# Reading a nanobody's interface with an HPr domain

The nanobody studied here covers a patch of helices and neighbouring loops on an HPr domain-containing protein from a Planctomycetaceae bacterium. The patch mixes hydrophobic side chains with polar and charged ones. Every structure and binding effect below is computed rather than measured.

Target sequence: MEPLPSTMFVKQETVCRRIVVVNMENGLHLVPCSRIAQTASKFECAIQITKDDNTVDAKNIFDLMTLNAVNGASLTIQAKGDGAEQLVAALVNLFDTNFAEE

Starting nanobody: QVQLQESGGGLVQAGGSLRLSCAASGSTSGIQIMGWYRQAPGKEREFVAGILRDGTTYYADSVKGRFTISRDNDTVYLQMNSLKPEDTAVYYCAAIVAIDASSPRHRIYWGQGTQVTVSS

A model of the two together, with the target as the first chain:
């Protein structure tokens, strides 16, 4: 049995993943994409959204727009790092409320 | 049917400034976002900055505080200050254009690129 280095630390990365569905007649157009990018930009963690085989950085407003996610589309939200759970929860809430204005 | 023309690239010493311009022409009424990407040799194209029609701006973390994007109708500007050798790249103007007002379908248009070279 080999001894472990006394100063080595192994840190497990936090990964949070959820599936959401677009429930808006006009799909993921400019307003929803803008709110996604603004929300994601408040966090330091990495955040991606996947539609089918297309994965984009959720902080990149251009790439979000090119997803072309229509009404009924299923998206996977995945974040890694500190704050990942909070960011995913915030984004899920946007989808759950259909990006409604408060 | 949107054409993007960049200008303002060039050679500049570290610490210097450049101002890039991108003029959109053609069927520009559907443009929702304009902005800039860049690509250094051997690297992936990366987002730099974007601006919405309402003036809202977005920046990559690597350029925040040094670059400022602005817009005058269908012309977008990128003011680049405190330039570093790491900013050396071909800068591409990009535009997101709505294909259909009632759907999320969008098309991205690219300019031909303008070279920015920052020497030490």
């Amino acid at each position: 049995m080999e001894p472990l280095p006394s100063t080595m630390f192994v840190k497990q990365e936090t990964v949070c993943r959820r599936i959401v569905v677009v429930n808006m007649e006009n799909g993921l157009h400019l307003v929803p994409c803008s709110r996604i990018a603004q929300t994601a930009s408040k966090f330091e963690c990495a955040i991606q959204i996947t539609k089918d085989d297309n994965t984009v950085d959720a902080k990149n407003i251009f790439d979000l727009m090119t997803l072309n996610a229509v009404n009924g589309a299923s998206l996977t939200i995945q974040a890694k790092g500190d704050g990942a759970e909070q960011l995913v929860a915030a984004l899920v809430n946007l989808f759950d409320t259909n990006f409604a204005e408060e | 049917q949107v054409q993007l023309q960049e200008s303002g690239g060039g050679l500049v010493q570290a610490g210097g400034s450049l101002r890039l311009s991108c003029a959109a022409s053609g069927s520009t009424s559907g443009i929702q976002i304009m902005g800039w990407y860049r690509q250094a040799p051997g690297k992936e194209r990366e987002f730099v900055a974007g601006i919405l029609r309402d003036g809202t701006t977005y920046y990559a973390d690597s350029v925040k505080g040094r670059f400022t994007i602005s817009r005058d109708n269908d012309t977008v500007y990128l003011q680049m200050n405190s330039l570093k050798p790491e900013d050396t790249a071909v800068y591409y103007c990009a535009a997101i254009v709505a294909i259909d007002a009632s759907s999320p379908r969008h098309r991205i248009y690219w300019g031909q690129g303008t070279q920015v070279t920052v020497s030490s």

Numbering runs sequentially along each chain, without an antibody scheme. Each mutant is built on the current lead, initially the starting nanobody, and its swaps carry forward only if it takes the lead.

## I to F at position 33

Would this swap disrupt binding?

Result: Yes, predicted binding is severely disrupted. The binder's I33, in CDR1, rests against the target's hydrophobic L30, I61, F62 and M65. Phenylalanine is also hydrophobic, but the mutant has no reliable pose, suggesting that the ring is too bulky.

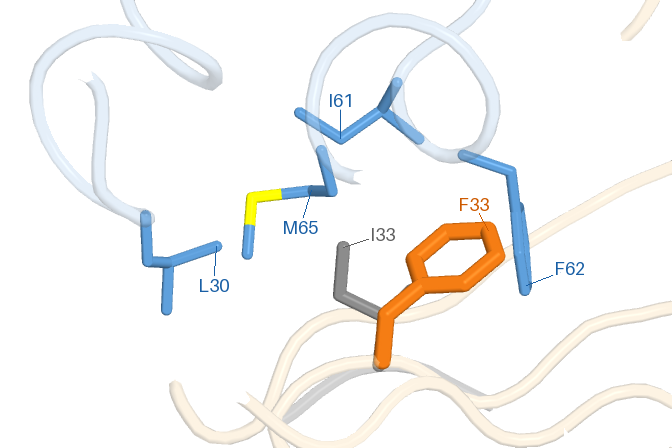
I to F at position 33, overlaid on the earlier pose, with the old side chain gray, the new one orange and target L30, I61, F62 and M65 blue. Only one of the repeated predictions is pictured each time, with dashes for its possible hydrogen bonds; some don't hold up in repeat predictions, and the text doesn't count them.

## I to F at position 33, A to W at position 95

Should this pair bind worse than the current lead?

Result: Yes, it is predicted to bind far worse. The binder's A95, in CDR3, only grazes target F62, and the mutant cannot be placed confidently. Binder F33 is damaging by itself, so the tryptophan's effect is unknown.

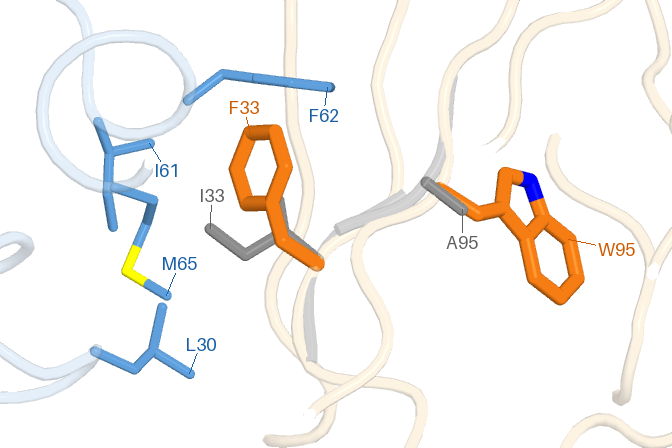
I to F at position 33 and A to W at position 95, with target L30, I61, F62 and M65.

## Q to V at position 32

Is this mutant worse at binding than the current lead?

Result: No, the predictions are comparable. In CDR1, binder Q32 leans on target L30, while the shorter valine merely brushes L30 and M65. Close packing here seems dispensable.

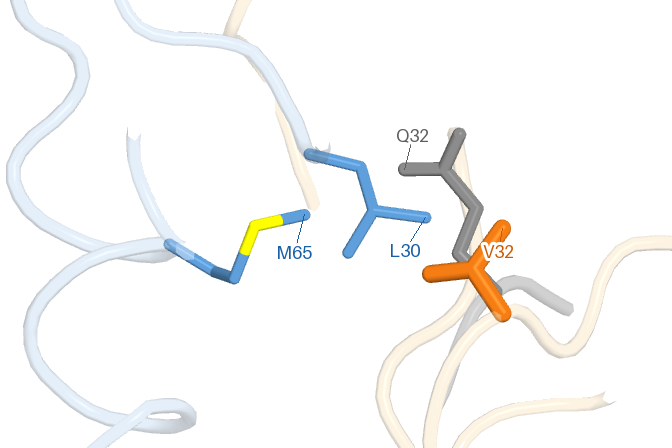
Q to V at position 32, with target L30 and M65.

## G to D at position 35, S to W at position 102

Does this pair enhance affinity?

Result: No, predicted affinity falls sharply. Binder G35 in CDR1 just reaches target F62, while binder S102 in CDR3 makes no lasting contact. The mutant finds no convincing pose. A charge forced against the target's ring is a plausible cause, though neither swap is tested alone.

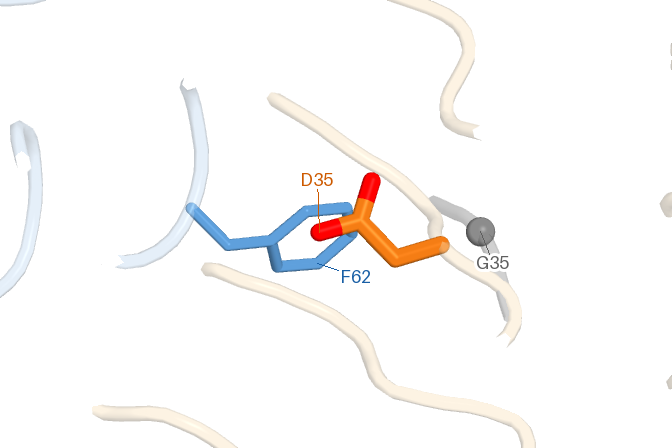
G to D at position 35, overlaid on the earlier pose, with target F62.

## I to F at position 33, A to Y at position 94

True or false: would this mutant outperform the current lead?

Result: False, it is predicted to fall far short. The binder's small A94, in CDR3, sits against target F62, and the mutant has no dependable pose. Tyrosine may crowd that spot, but binder F33 could explain the loss alone.

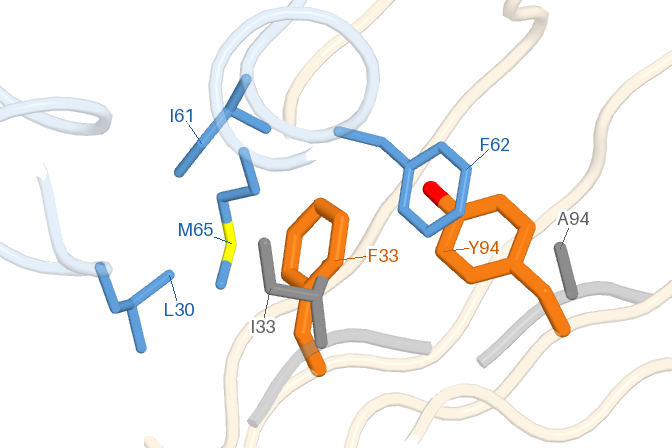
I to F at position 33 and A to Y at position 94, with target L30, I61, F62 and M65.

## Y to F at position 58

Would removing this hydroxyl disrupt binding?

Result: No, predicted binding improves greatly, and this mutant becomes the current lead. Binder Y58, in CDR2, hydrogen-bonds to target S34 and Q38 and lies against A37, Q38 and I61. Phenylalanine gives up those bonds but packs against all four residues.

Elsewhere, binder F47 gains contact with target I61, and binder K64 hydrogen-bonds to the backbone of target S41. A buried hydroxyl must shed water, so its bonds may not have repaid that cost, and the plain ring may settle better against the helix.

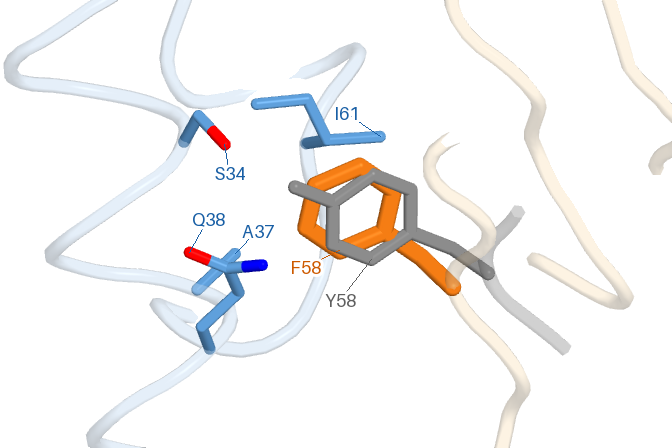
Y to F at position 58, with target S34, A37, Q38 and I61.

## I to V at position 33, I to L at position 108

Should this pair bind worse than the current lead?

Result: No, it is expected to bind better, and it takes the lead. Binder V33 keeps target I61 and F62 but lets go of L30 and M65. In CDR3, binder L108 retains target F62 and adds T66.

Three other binder residues gain target contacts: Q32 with M65, P104 with L28, and H106 through a hydrogen bond to the M65 backbone. The reshaped hydrophobic side chains may let the loops fit more closely, but neither swap can claim the credit alone.

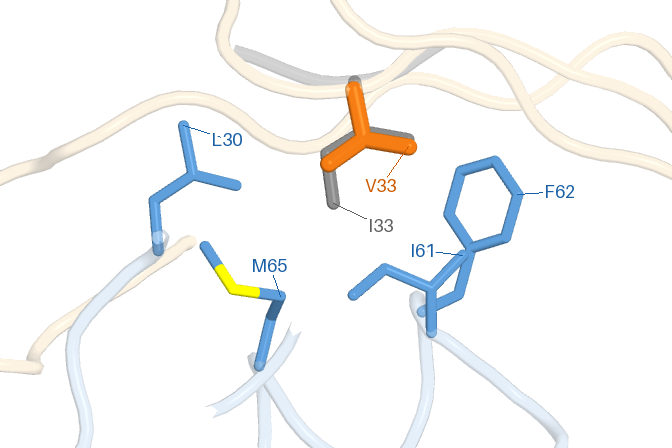
I to V at position 33, with target L30, I61, F62 and M65.

## M to R at position 34, I to V at position 96

Is this mutant a weaker binder than the current lead?

Result: No, their computed binding is similar, so the lead stays. Binder position 34, in CDR1, hardly meets target F62 with either side chain, which may be why a charge is tolerated. In CDR3, binder V96 preserves isoleucine's contacts with target F62 and M65. Binder V33 also reaches that methionine.

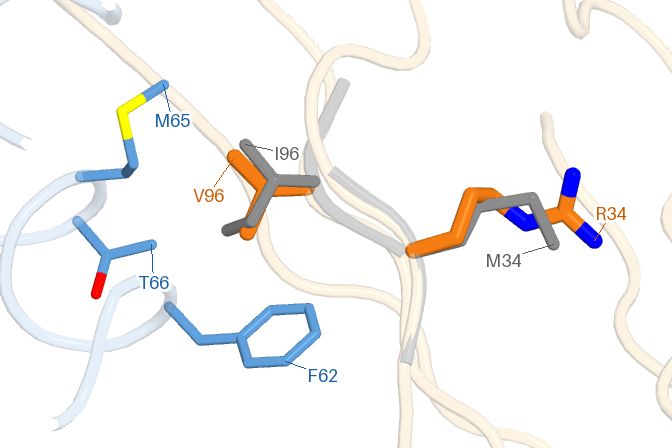
M to R at position 34 and I to V at position 96, with target F62, M65 and T66.

## G to E at position 35

Does glutamate here enhance affinity?

Result: No, modelled affinity is greatly diminished. Binder G35 lightly touches target F62, and with glutamate no credible pose emerges. Together with the earlier aspartate mutant, this suggests little tolerance for bulk, negative charge or both.

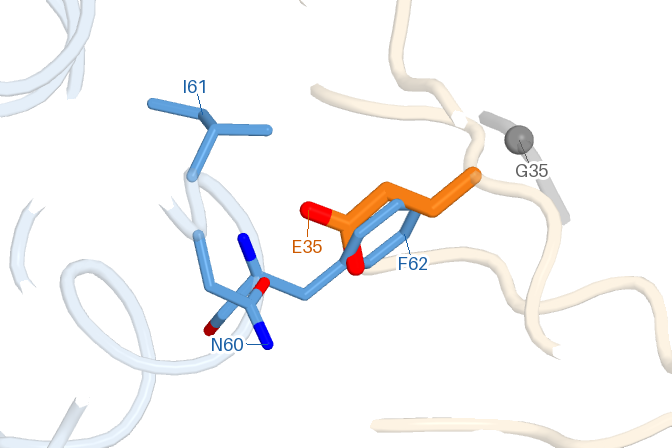
G to E at position 35, overlaid on the earlier pose, with target N60, I61 and F62.

## S to G at position 102

True or false: would this swap beat the current lead?

Result: False, the two are predicted to tie. Serine and glycine both skim target N26, so this binder side chain probably contributes little. Binder P104 loses target L28 at no apparent cost.

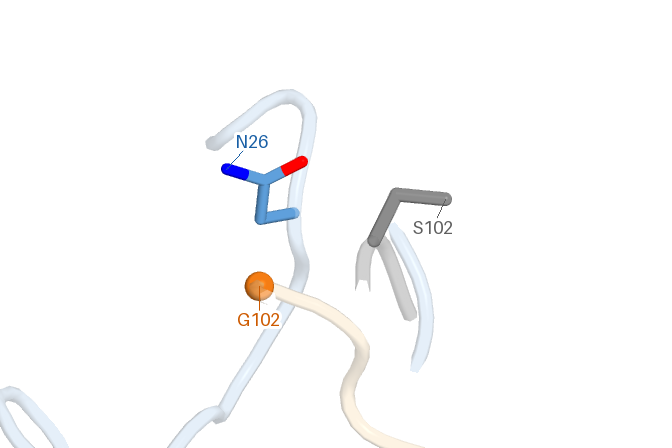
S to G at position 102, with target N26.

## V to K at position 33, S to R at position 102

Would these swaps disrupt binding?

Result: Yes, predicted binding suffers badly. Binder V33 nestles against target I61 and F62, whereas binder S102 scarcely reaches target N26. The mutant has no trustworthy pose. Lysine's charge in a hydrophobic patch is the likelier cause, though arginine may contribute.

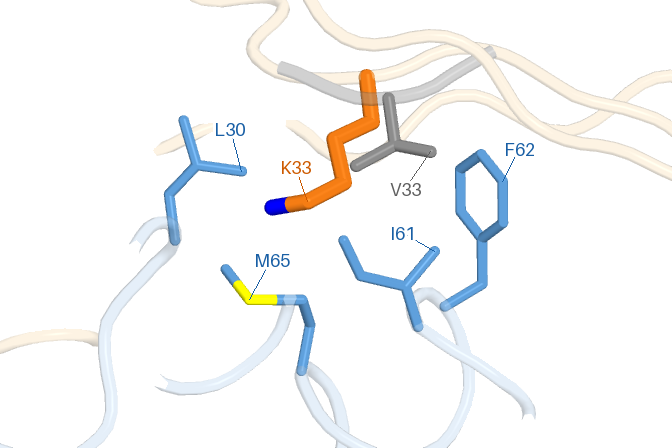
V to K at position 33, with target L30, I61, F62 and M65.

## L to F at position 52, L to I at position 108

Should this mutant bind less well than the current lead?

Result: Yes, far less well in the prediction. At binder position 52, in CDR2, phenylalanine trades target L30 for S34, A37, Q38 and I61. Binder I108 loses target T66 and only grazes F62.

The pose shifts. New contacts form, including a hydrogen bond from binder D54 to target Q38, but binder Q32, Y37 and F47 lose links to target M65, N60 and I61, respectively. The ring may push the binder out of place, although the swaps are not separated.

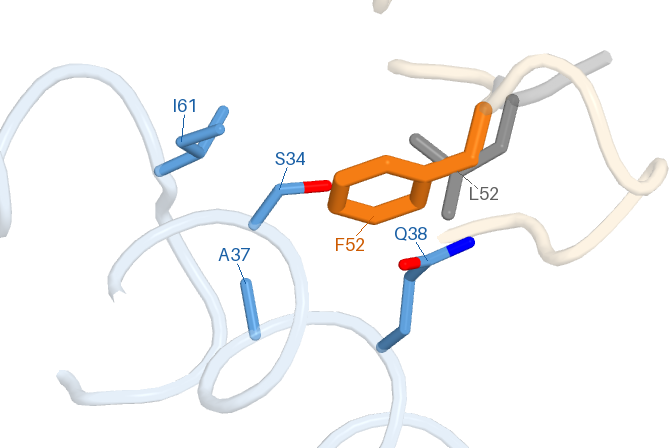
L to F at position 52, with the old binder overlaid on the new pose beside target S34, A37, Q38 and I61.

## G to Y at position 50, L to I at position 52

Is this CDR2 pair worse at binding than the current lead?

Result: Yes, it is modelled as much worse. Binder I52 still meets target L30, and binder Y50 presses on target I61 and F62, where glycine only brushed F62. However, binder F47 loses both I61 and F62, and binder Q32 loses target M65. Tyrosine may be displacing useful packing, but its effect is not isolated.

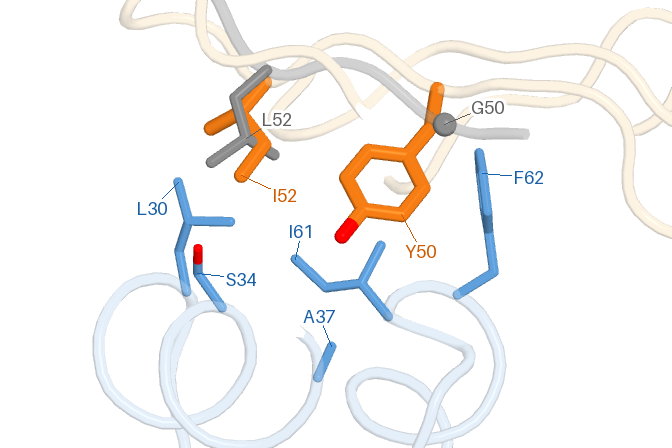
G to Y at position 50 and L to I at position 52, with target L30, S34, A37, I61 and F62.

## I to V at position 96, H to T at position 106

Does this CDR3 pair enhance affinity?

Result: Yes, predicted affinity rises, and the mutant becomes the current lead. Binder V96 keeps target F62 and M65. Like histidine, binder T106 lies against target M65 and hydrogen-bonds to its backbone, but the backbone bond to target N68 disappears. Binder P104 also loses target A69. These contacts do not explain the gain, which belongs to the pair.

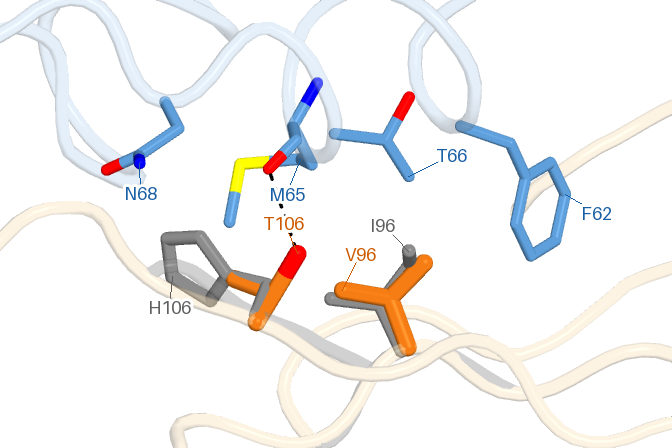
I to V at position 96 and H to T at position 106, with target F62, M65, T66 and N68.

## L to M at position 52

True or false: would this mutant outperform the current lead?

Result: False, they come out level in the prediction. Methionine keeps the binder's contact with target L30 and adds S34. A flexible hydrophobic chain seems an adequate stand-in for leucine.

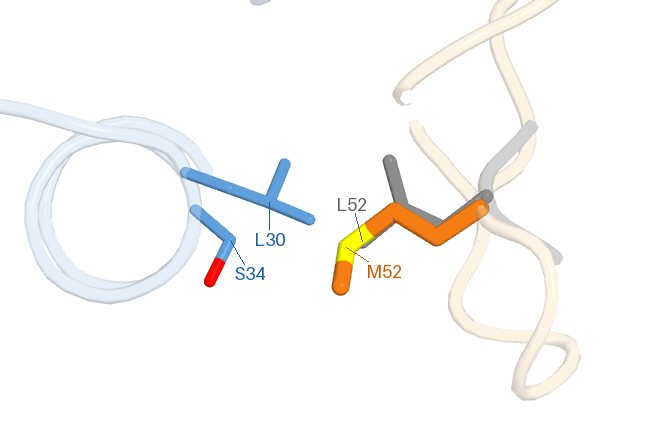
L to M at position 52, with target L30 and S34.

## M to N at position 34, P to Y at position 104

Would this pair disrupt binding?

Result: Yes, computed binding drops steeply. Binder position 34 remains marginal to target F62. Binder P104 fits against target loop residues G27, L28, N68 and V70, whereas tyrosine touches and hydrogen-bonds to N26 alone. Binder Q32, T56 and T106 also lose packing. Removing the compact, rigid proline may unsettle CDR3, though asparagine could share the blame.

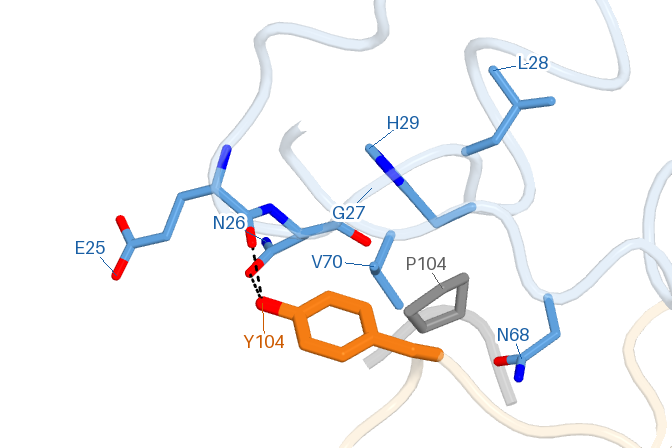
P to Y at position 104, with target residues including N26, G27, L28, N68 and V70.

## L to Y at position 52

Should this swap bind worse than the current lead?

Result: Yes, it is expected to bind far worse. Binder L52 rests on target L30, but the tyrosine mutant cannot be positioned with confidence. As the phenylalanine mutant also suggests, an aromatic ring seems too large here.

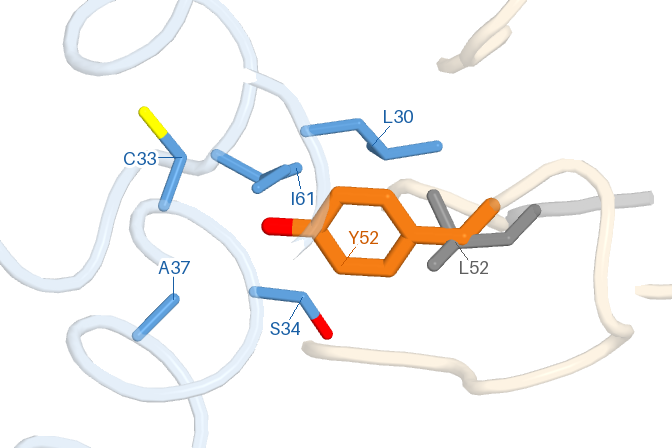
L to Y at position 52, overlaid on the earlier pose, with target L30, C33, S34, A37 and I61.

## The final design

The best design carries I to V at positions 33 and 96, Y to F at position 58, H to T at position 106 and I to L at position 108. It is predicted to bind far better than the start, with a confidently modelled interface.

Final sequence: QVQLQESGGGLVQAGGSLRLSCAASGSTSGIQVMGWYRQAPGKEREFVAGILRDGTTFYADSVKGRFTISRDNDTVYLQMNSLKPEDTAVYYCAAVVAIDASSPRTRLYWGQGTQVTVSS

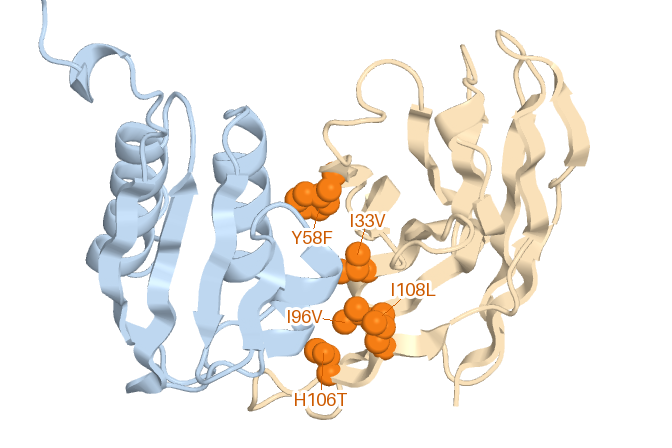
The final complex, with the target pale blue, the binder pale orange and side chains changed from the start as orange spheres.

## What this target wants

The predictions favor closely fitted hydrophobic packing around target I61, F62 and M65, supplied by binder V33, A94, V96 and L108 and the framework rings Y37 and F47. They also favor phenylalanine over tyrosine at binder position 58, leucine or methionine at 52, and probably proline at 104.

Polar links complete the modelled interface: binder Y37 bonds to target N60 and D63, binder D61 forms a salt bridge with target K59, and binder K64 and T106 bond to the target's backbone.

The predictions argue against aromatic rings at binder positions 33 and 52 and acidic residues at 35. Less certainly, since the evidence comes from paired swaps, they disfavor lysine at 33 and tyrosine at 50 or 104. Overall, they favor modest changes of shape over added bulk or charge at the centre of the interface.